Side-chain substitutions in a minibinder against RegX3

The starting design was a helical minibinder of 67 residues, set with its second and third helices against the sensory transduction protein RegX3 of Actinomycetes. All structures and binding effects described here were predicted by computation, and none was measured.

Target sequence: MIKVLLVEDDVRLADALAGALEARGYVVDQVRTGQGALTAAPVDIVLLDLGLPDMDGVDLCRRLRERADGADTGIIMVTARGRQSERVRGLRSGADDYVVKPLAVDELCARMEAVLRRTRRRPEDPPLSVGPLSVDLATRTVTRGEAPVDLTRKEFDLLAALVREAGSVVSREHLLLRVWQTSWPGTLRTLEVHIGTLRSKLDVPGLIETVRGVGYRVAAVEADATTATSGGSGEPSVPVAPAQTARRP

Starting design: SPAQARRLAELRQQVEAFQAQKDAGEPLDEDALVALHEQIDEFDAHADPELEDRISEVFSMFNNVVQ

The predicted pose of the binder on its target:
């Protein structure tokens, strides 16, 4: 279970956010002050309101990061729009992300998941194998065979989202939420551009399929080819005219 | 690089201008927002790694505009 510390002095907002997060399977502890946050038990992620009554939220972020468990703790700063000028200071003090109120809960959760992926990717996430590609979430690297494929941050996240759901269609809306942390449809063109660039960089024909009107799928998953049971014995099946089985890398 | 930092500051200012329009209740030009998002995204693709946090901040600000 993912443990969340919600640092928010507005009781109604805190209760509403805690309820929404708990409905999504998070365990939420609430504190109303920066001092309360400094004495709280370790958690996986902190949602830190900058408008705290007892201390500067940027200073709190720095103090939390300096704790022994600080490197393993995700920190998202949450603030009112009138405090946006503190944003650079907050990110430089160790926050992993910065969000301005009011919050869409689904977008907040997507940002929380993105931060948690970065903090927990280390030894727990095995490389994902898709045809000739190896996607290492812990190091954020992609190789084809042993050759690195140079992806931007967004290109990597997009590929990872598809590979985790290999064989299944990932909707455009889910990809926007997971990669761009938005539900705004205006981002759909950006998604299309990234899919095109990703296809070009991976250079694996048929790896990423477009499912018209829905989204995208990594269709070149061959369970036999992705297992290490016998590295040199690739004996391809000769399919009888499969409709959408991609010839994987 | 100083050129990239300057370009990022310009993109940030454009996002702030849209936020001000939204705060004033003015309708936002959606085609211009799409174009701005694409510019931020293209900048991100080629930016020095030390700018990643600043770029993430600009994306978050943009998302608040379109929210």
């Amino acid at each position: 279970m993912i443990k969340v510390l919600l640092v928010e002095d507005d009781v109604r907002l805190a209760d509403a956010l805690a309820g929404a997060l708990e409905a999504r399977g998070y365990v939420v502890d609430q504190v109303r002050t920066g001092q309360g946050a400094l004495t709280a038990a370790p958690v996986d992620i902190v949602l830190l309101d900058l408008g705290l009554p007892d201390m500067d939220g940027v200073d709190l972020c720095r103090r939390l990061r300096e704790r022994a468990d600080g490197a393993d703790t995700g920190i998202i700063m949450v603030t009112a729009r009138g405090r946006q000028s503190e944003r650079v200071r907050g990110l430089r003090s160790g926050a992993d992300d910065y969000v301005v109120k009011p919050l869409a809960v689904d977008e907040l959760c997507a940002r929380m998941e993105a931060v948690l992926r970065r903090t927990r990717r280390r030894p727990e996430d095995p490389p994902l194998s898709v045809g000739p590609l190896s996607v290492d979430l812990a190091t954020r690297t992609v190789t084809r065979g042993e050759a690195p494929v140079d992806l931007t941050r967004k290109e990597f996240d997009l590929l990872a989202a598809l590979v985790r759901e290999a064989g299944s269609v990932v909707s455009r809306e889910h990809l926007l939420l997971r990669v761009w942390q938005t539900s705004w449809p205006g981002t759909l063109r950006t998604l299309e551009v990234h899919i095109g660039t990703l296809r070009s960089k991976l250079d694996v024909p048929g790896l990423i399929e477009t499912v018209r009107g829905v989204g995208y799928r990594v269709a070149a998953v061959e369970a036999d080819a992705t297992t290490a049971t016998s590295g040199g014995s690739g004996e391809p099946s000769v399919p009888v005219a499969p409709a959408q089985t991609a010839r994987r890398p | 690089s100083p050129a990239q930092a300057r370009r990022l500051a310009e993109l940030r200012q454009q996002v702030e201008a849209f936020q001000a329009q939204k705060d004033a209740g003015e309708p936002l030009d959606e085609d211009a927002l799409v174009a701005l998002h694409e510019q931020i995204d293209e900048f991100d693709a080629h930016a020095d790694p030390e700018l990643e946090d600043r770029i993430s901040e600009v994306f978050s600000m943009f998302n608040n505009v379109v929210q």

Binder residues L33, V34, H37, F62 and V66 gathered around W184, a tryptophan in a target loop, while N63 hydrogen-bonded to the target backbone at W180 and Q181. The binder's acidic E38, D44 and E52 paired with target R189, K154 and R153, respectively, and its D41 hydrogen-bonded to target W180 and H194. Each trial modified the template, meaning the best design up to that point.

1. S1->G altered the binder's first residue, in a loop without stable target contact. In simulations of the complex, the variant was predicted to bind about as favorably as the template, which was retained. The pose shifted, but glycine likewise found no partner.

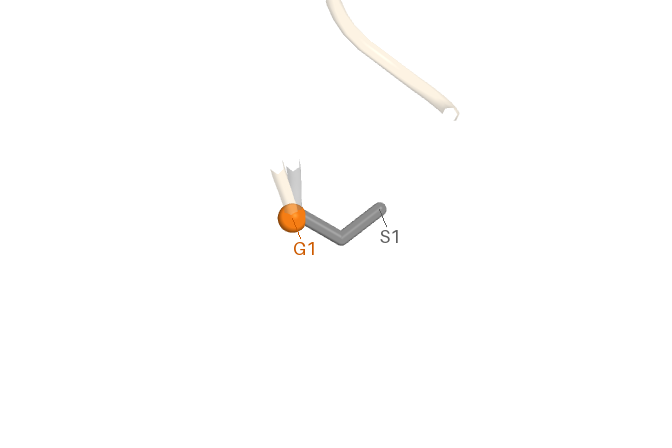
S1->G, with the old side chain gray and the new orange; target residues, otherwise blue, are too distant to appear. These views use one predicted model apiece and draw its polar contacts as dashes; only those that persist from model to model count as bonds in the text.

2. F62->W and V66->Y enlarged two helix 3 residues that rested against target W184. Under these substitutions, predicted affinity fell sharply. The variant could not be placed reliably, perhaps because the larger rings crowded the tryptophan, although neither was tested alone.

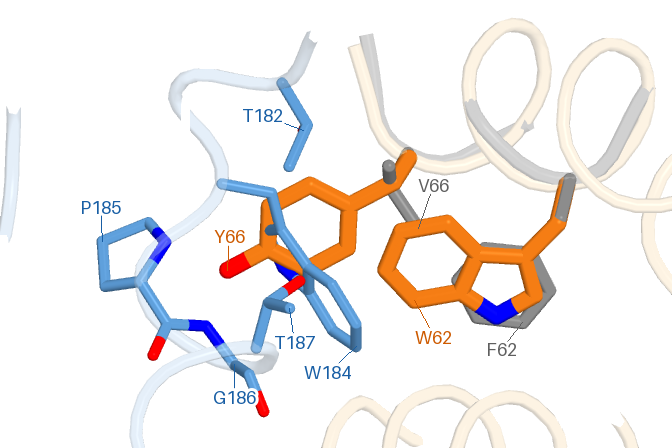
F62->W and V66->Y, overlaid on the earlier pose beside target T182, W184 and T187.

3. E30->D and H37->A lay in helix 2, where E30 grazed target W184 and H37 nestled among W180, W184, T187 and T190. The predicted outcome was a large loss of affinity. No dependable pose emerged. Removing the histidine ring plausibly left a cavity, though E30->D may have contributed.

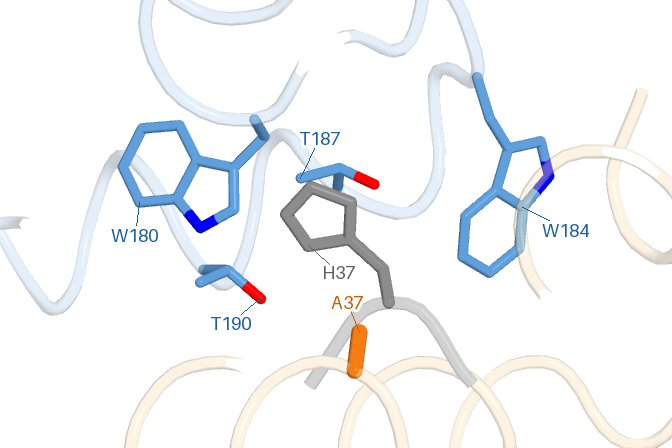
H37->A with target W180, W184, T187 and T190.

4. I55->V shortened a helix 3 residue that had no lasting target contact. Modelled binding was essentially preserved, and the template stood. The binder moved, but valine also stayed off the target, which may explain the tolerance.

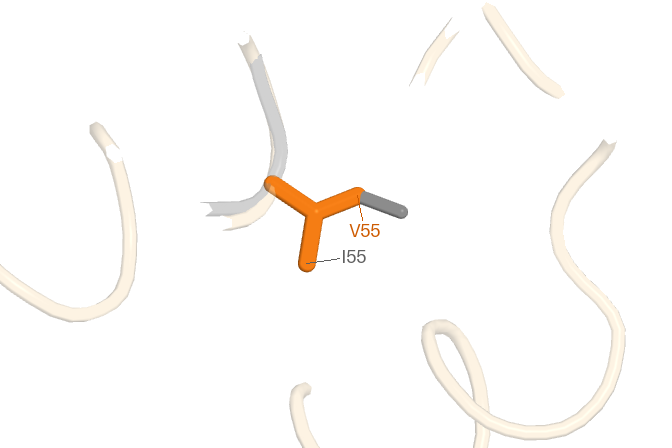
I55->V, with no target residue near enough to draw.

5. E30->Y put an aromatic ring where the helix 2 glutamate had brushed target W184. In simulations, the variant was computed to bind about as well as the template, and it was not adopted. In a shifted pose, tyrosine lay against W184 and hydrogen-bonded to the target's G186 backbone, so added contacts brought no evident benefit.

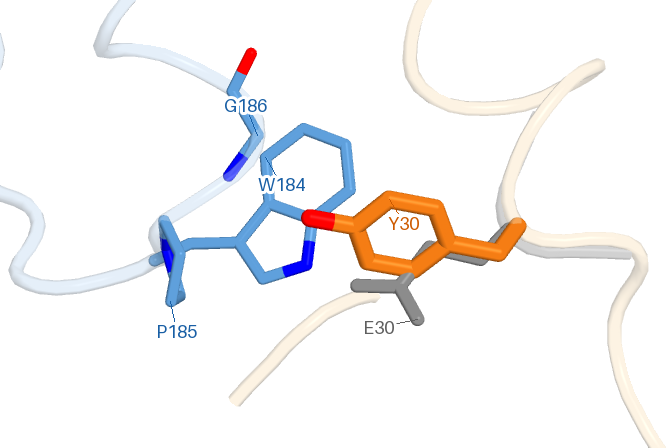
E30->Y with target W184, P185 and G186.

6. E38->P replaced the helix 2 glutamate that formed a salt bridge with target R189. Under this substitution, computed affinity went down. The pose became uncertain. Proline lacks both the charge and a backbone amide hydrogen, so it probably sacrificed the bridge and disturbed the helix.

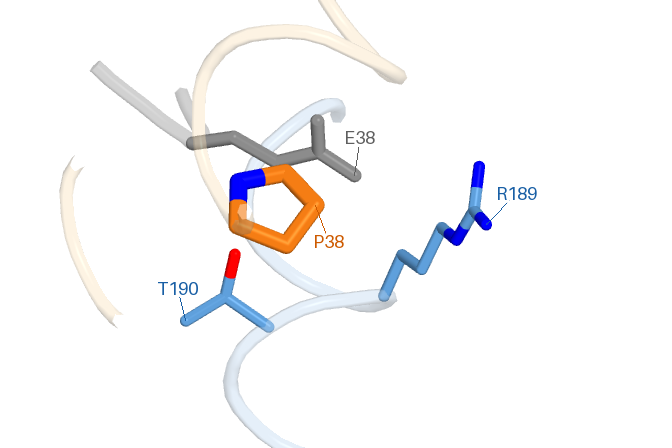
E38->P with target R189 and T190.

7. H37->Y changed the histidine lying among target W180, W184, T187 and T190, and V66->N changed the valine against W184. The prediction was a large loss of affinity. No reliable placement was found. Tyrosine may have been too long, or asparagine too polar beside the tryptophan.

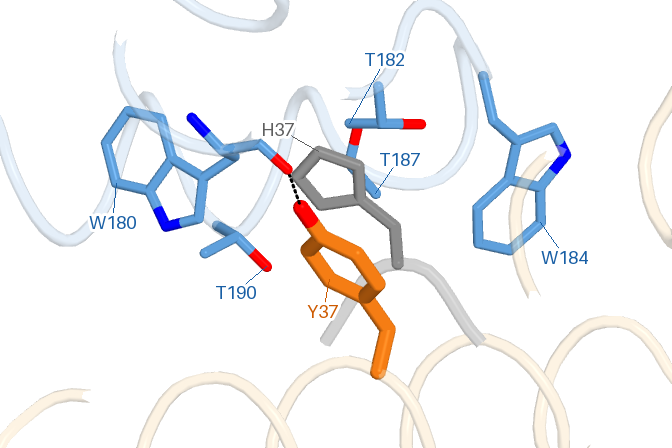
H37->Y with target W180, T182, W184, T187 and T190.

8. D41->M replaced the helix 2 aspartate that hydrogen-bonded to target W180 and H194 and touched T190. Modelled binding was greatly diminished. The complex lacked a well-defined arrangement, probably because methionine could not reproduce the carboxylate's hydrogen bonds to the ring nitrogens.

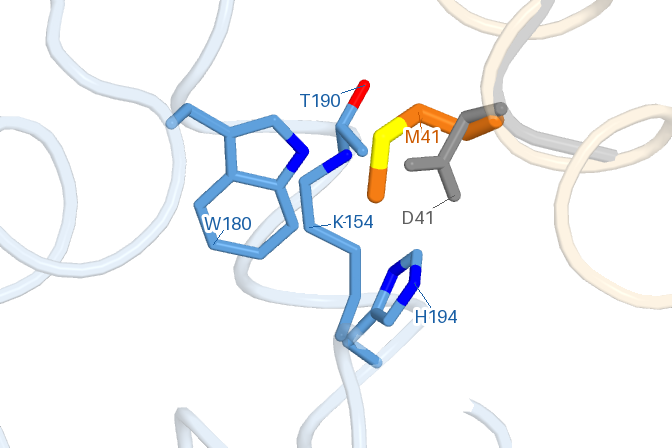
D41->M, overlaid on the earlier pose beside target K154, W180, T190 and H194.

9. D53->S removed a helix 3 charge that had no steady partner on the target. In simulations, the variant was predicted to bind more favorably, and it became the template. The binder repositioned, with S53 against target Y98 and D41 in a salt bridge with target K154. A small neutral residue may have been easier to bury beside the aromatic ring.

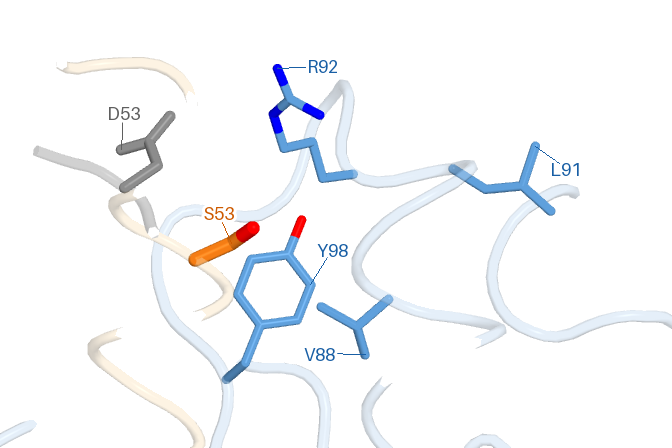
D53->S with target V88, L91, R92 and Y98.

10. R54->M changed the neighboring helix 3 residue, which only skimmed target R89. Predicted affinity went up, and the substitution was carried forward. Methionine lay against R89, and binder E57 gained contact with target V100. The likely benefit was an exchange of repulsion between arginines for nonpolar packing.

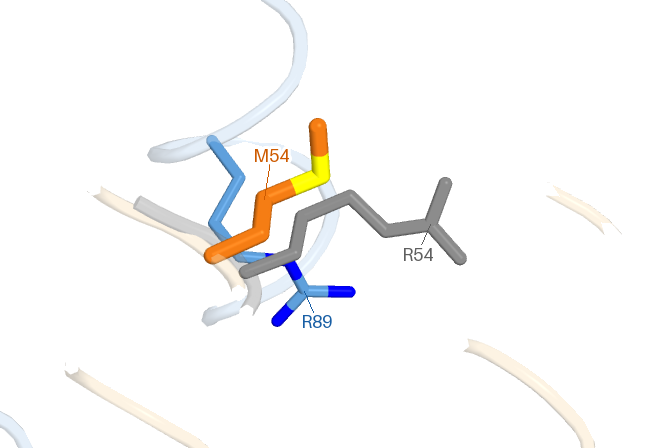
R54->M with target R89.

11. S53->D and S60->D made two helix 3 serines acidic. S53 had touched target Y98, while S60 had touched V99 and hydrogen-bonded to the V100 backbone. The predicted outcome was a large loss of affinity. Neither aspartate held a contact, and the shifted binder lost the contacts of its Q19 and D23 with target R81. Charge probably suited the largely nonpolar Y98 to V100 stretch poorly, consistent with trial 9.

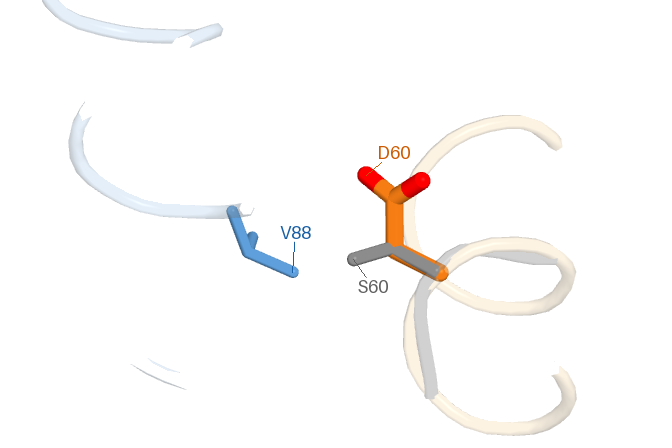
S60->D with target V88.

12. H37->F was combined with S56->D. In this template, H37 touched target W184 and T187, while S56, in helix 3, hydrogen-bonded to target D97 and R111. Modelled binding was enhanced, and both substitutions entered the template. The pose changed, placing F37 against target W180, T187 and T190 and pairing D56 with target R153. Binder D41, E52 and F59 gained packing against target T190, R153 and K154, respectively. Contacts with target R81 disappeared, as did a like-charge approach of binder R12 to target R89. Either the nonpolar ring or the new salt bridge could have driven the gain.

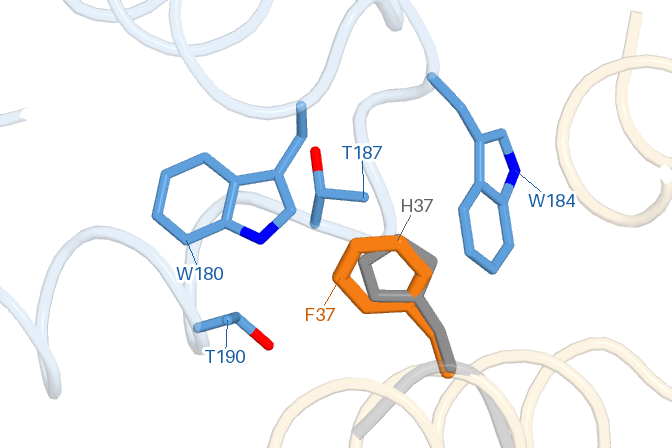
H37->F with target W180, W184, T187 and T190.

13. D41->S shortened the aspartate that bonded to target W180 and H194 and rested on T190. In simulations, the variant was predicted to bind far less favorably than the template. Its pose was unresolved, suggesting that a short, neutral hydroxyl could not stand in for the carboxylate.

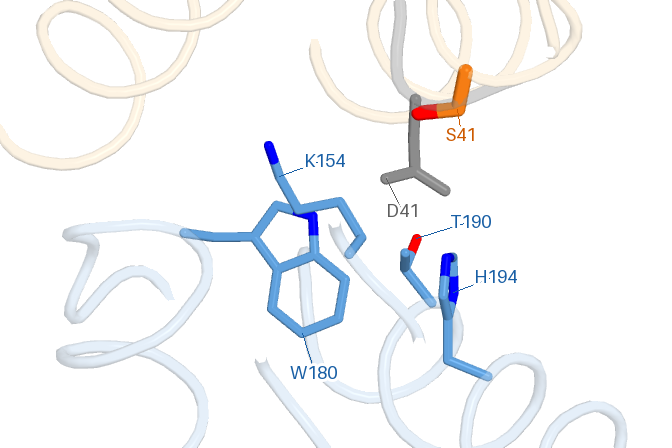
D41->S, overlaid on the earlier pose beside target K154, W180, T190 and H194.

14. D41->G removed the same side chain from among target W180, T190 and H194. Under this substitution, computed affinity dropped steeply. No trustworthy pose was obtained. Glycine offers no side-chain hydrogen bonds and may also have loosened helix 2.

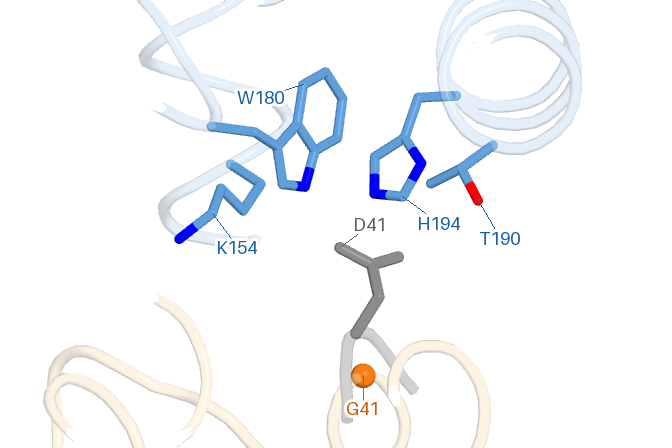
D41->G, overlaid on the earlier pose beside target K154, W180, T190 and H194.

15. E30->W and D44->Q replaced two helix 2 acids, the first glancing off target W184 and the second forming salt bridges with R153 and K154. The prediction was a large loss of affinity. W30 spread over target W184, P185 and G186, whereas Q44 merely touched K154. In the altered pose, binder F59 lost target K154, and binder N63 lost its bond to the W180 backbone. The missing charge seemed the likelier cause, since an aromatic residue at position 30 had been tolerated earlier, but the effects were not separated.

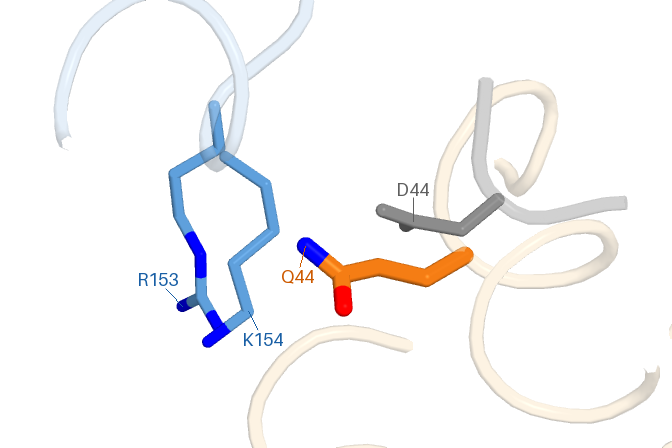
D44->Q with target R153 and K154.

16. D41->Q put an amide in place of the carboxylate engaging target W180, T190 and H194. Modelled binding was severely diminished. The binder could not be positioned with confidence. Glutamine can form hydrogen bonds, so its extra length or lack of charge was presumably responsible.

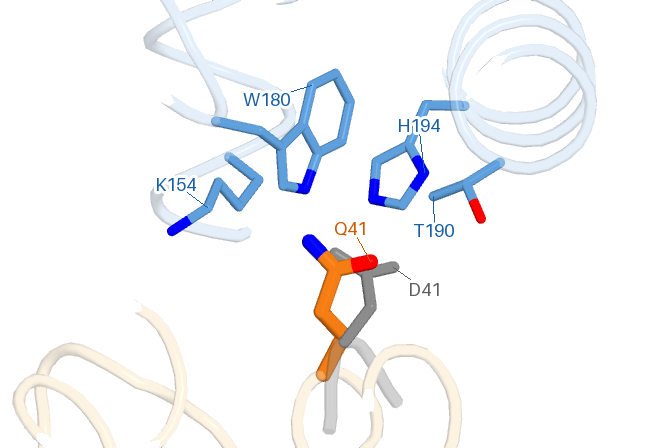
D41->Q, overlaid on the earlier pose beside target K154, W180, T190 and H194.

17. E52->Y changed a helix 3 glutamate that lay against target R153. From simulations, the variant was expected to bind about as favorably as the template, which was kept. Tyrosine maintained that packing in a shifted pose, while the salt bridge from binder D44 to target K154 became a simple contact. The charge at position 52 appeared dispensable.

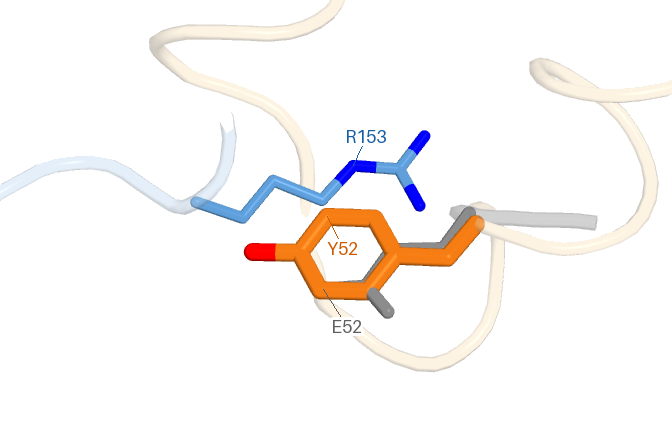
E52->Y with target R153.

18. E52->H replaced the same glutamate beside target R153. Predicted affinity held roughly steady, and the template was unchanged. The binder shifted, and histidine met R153 through both packing and a backbone hydrogen bond, again suggesting that several side chains could serve here.

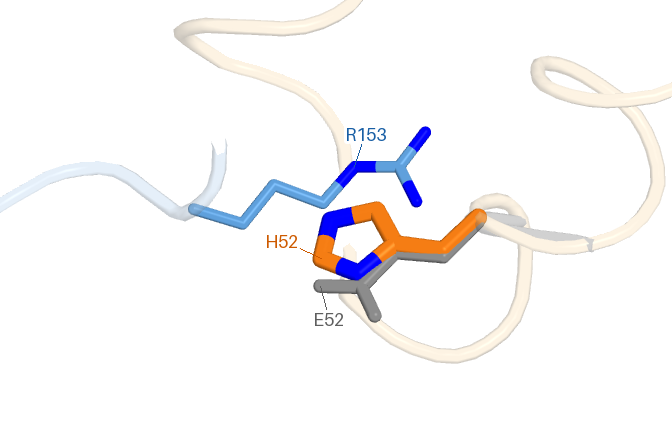
E52->H with target R153.

The best design was that of trial 12, which carried H37->F, D53->S, R54->M and S56->D and was predicted to bind far more favorably than the starting design.

Final design: SPAQARRLAELRQQVEAFQAQKDAGEPLDEDALVALFEQIDEFDAHADPELESMIDEVFSMFNNVVQ

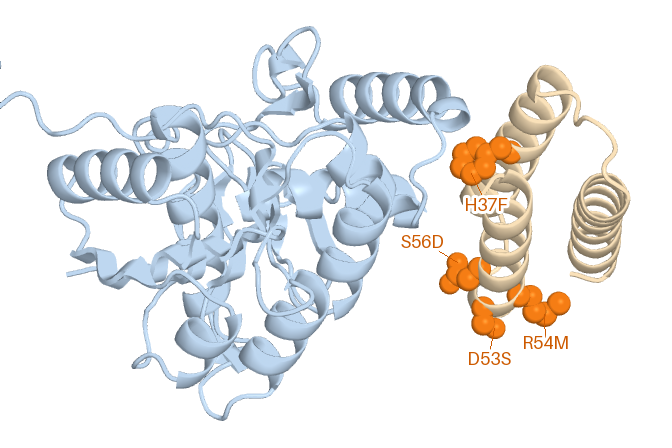
The final complex, with the target pale blue, the binder pale orange and side chains that differ from the start as orange spheres.

Overall, the predictions favored nonpolar packing around the target's tryptophans, flanked by acids facing its basic residues. Binder L33, V34, F62 and V66 surrounded target W184, F37 and F59 met target W180, and N63 bonded to the adjoining backbone. Binder E38 paired with target R189, D44 with R153 and K154, and D56 with R153. Position 41 called for aspartate, since methionine, serine, glycine and glutamine were all heavily disfavored. Serine at 53 and methionine at 54 were predicted to help when introduced, although the final contacts did not explain their value. Positions 1, 30, 52 and 55 tolerated the single substitutions tried. The predictions argued against proline at 38 and, on the less certain evidence of paired substitutions, against alanine or tyrosine at 37, neutralizing D44, aspartate at 60, and bulkier or more polar residues at 62 and 66.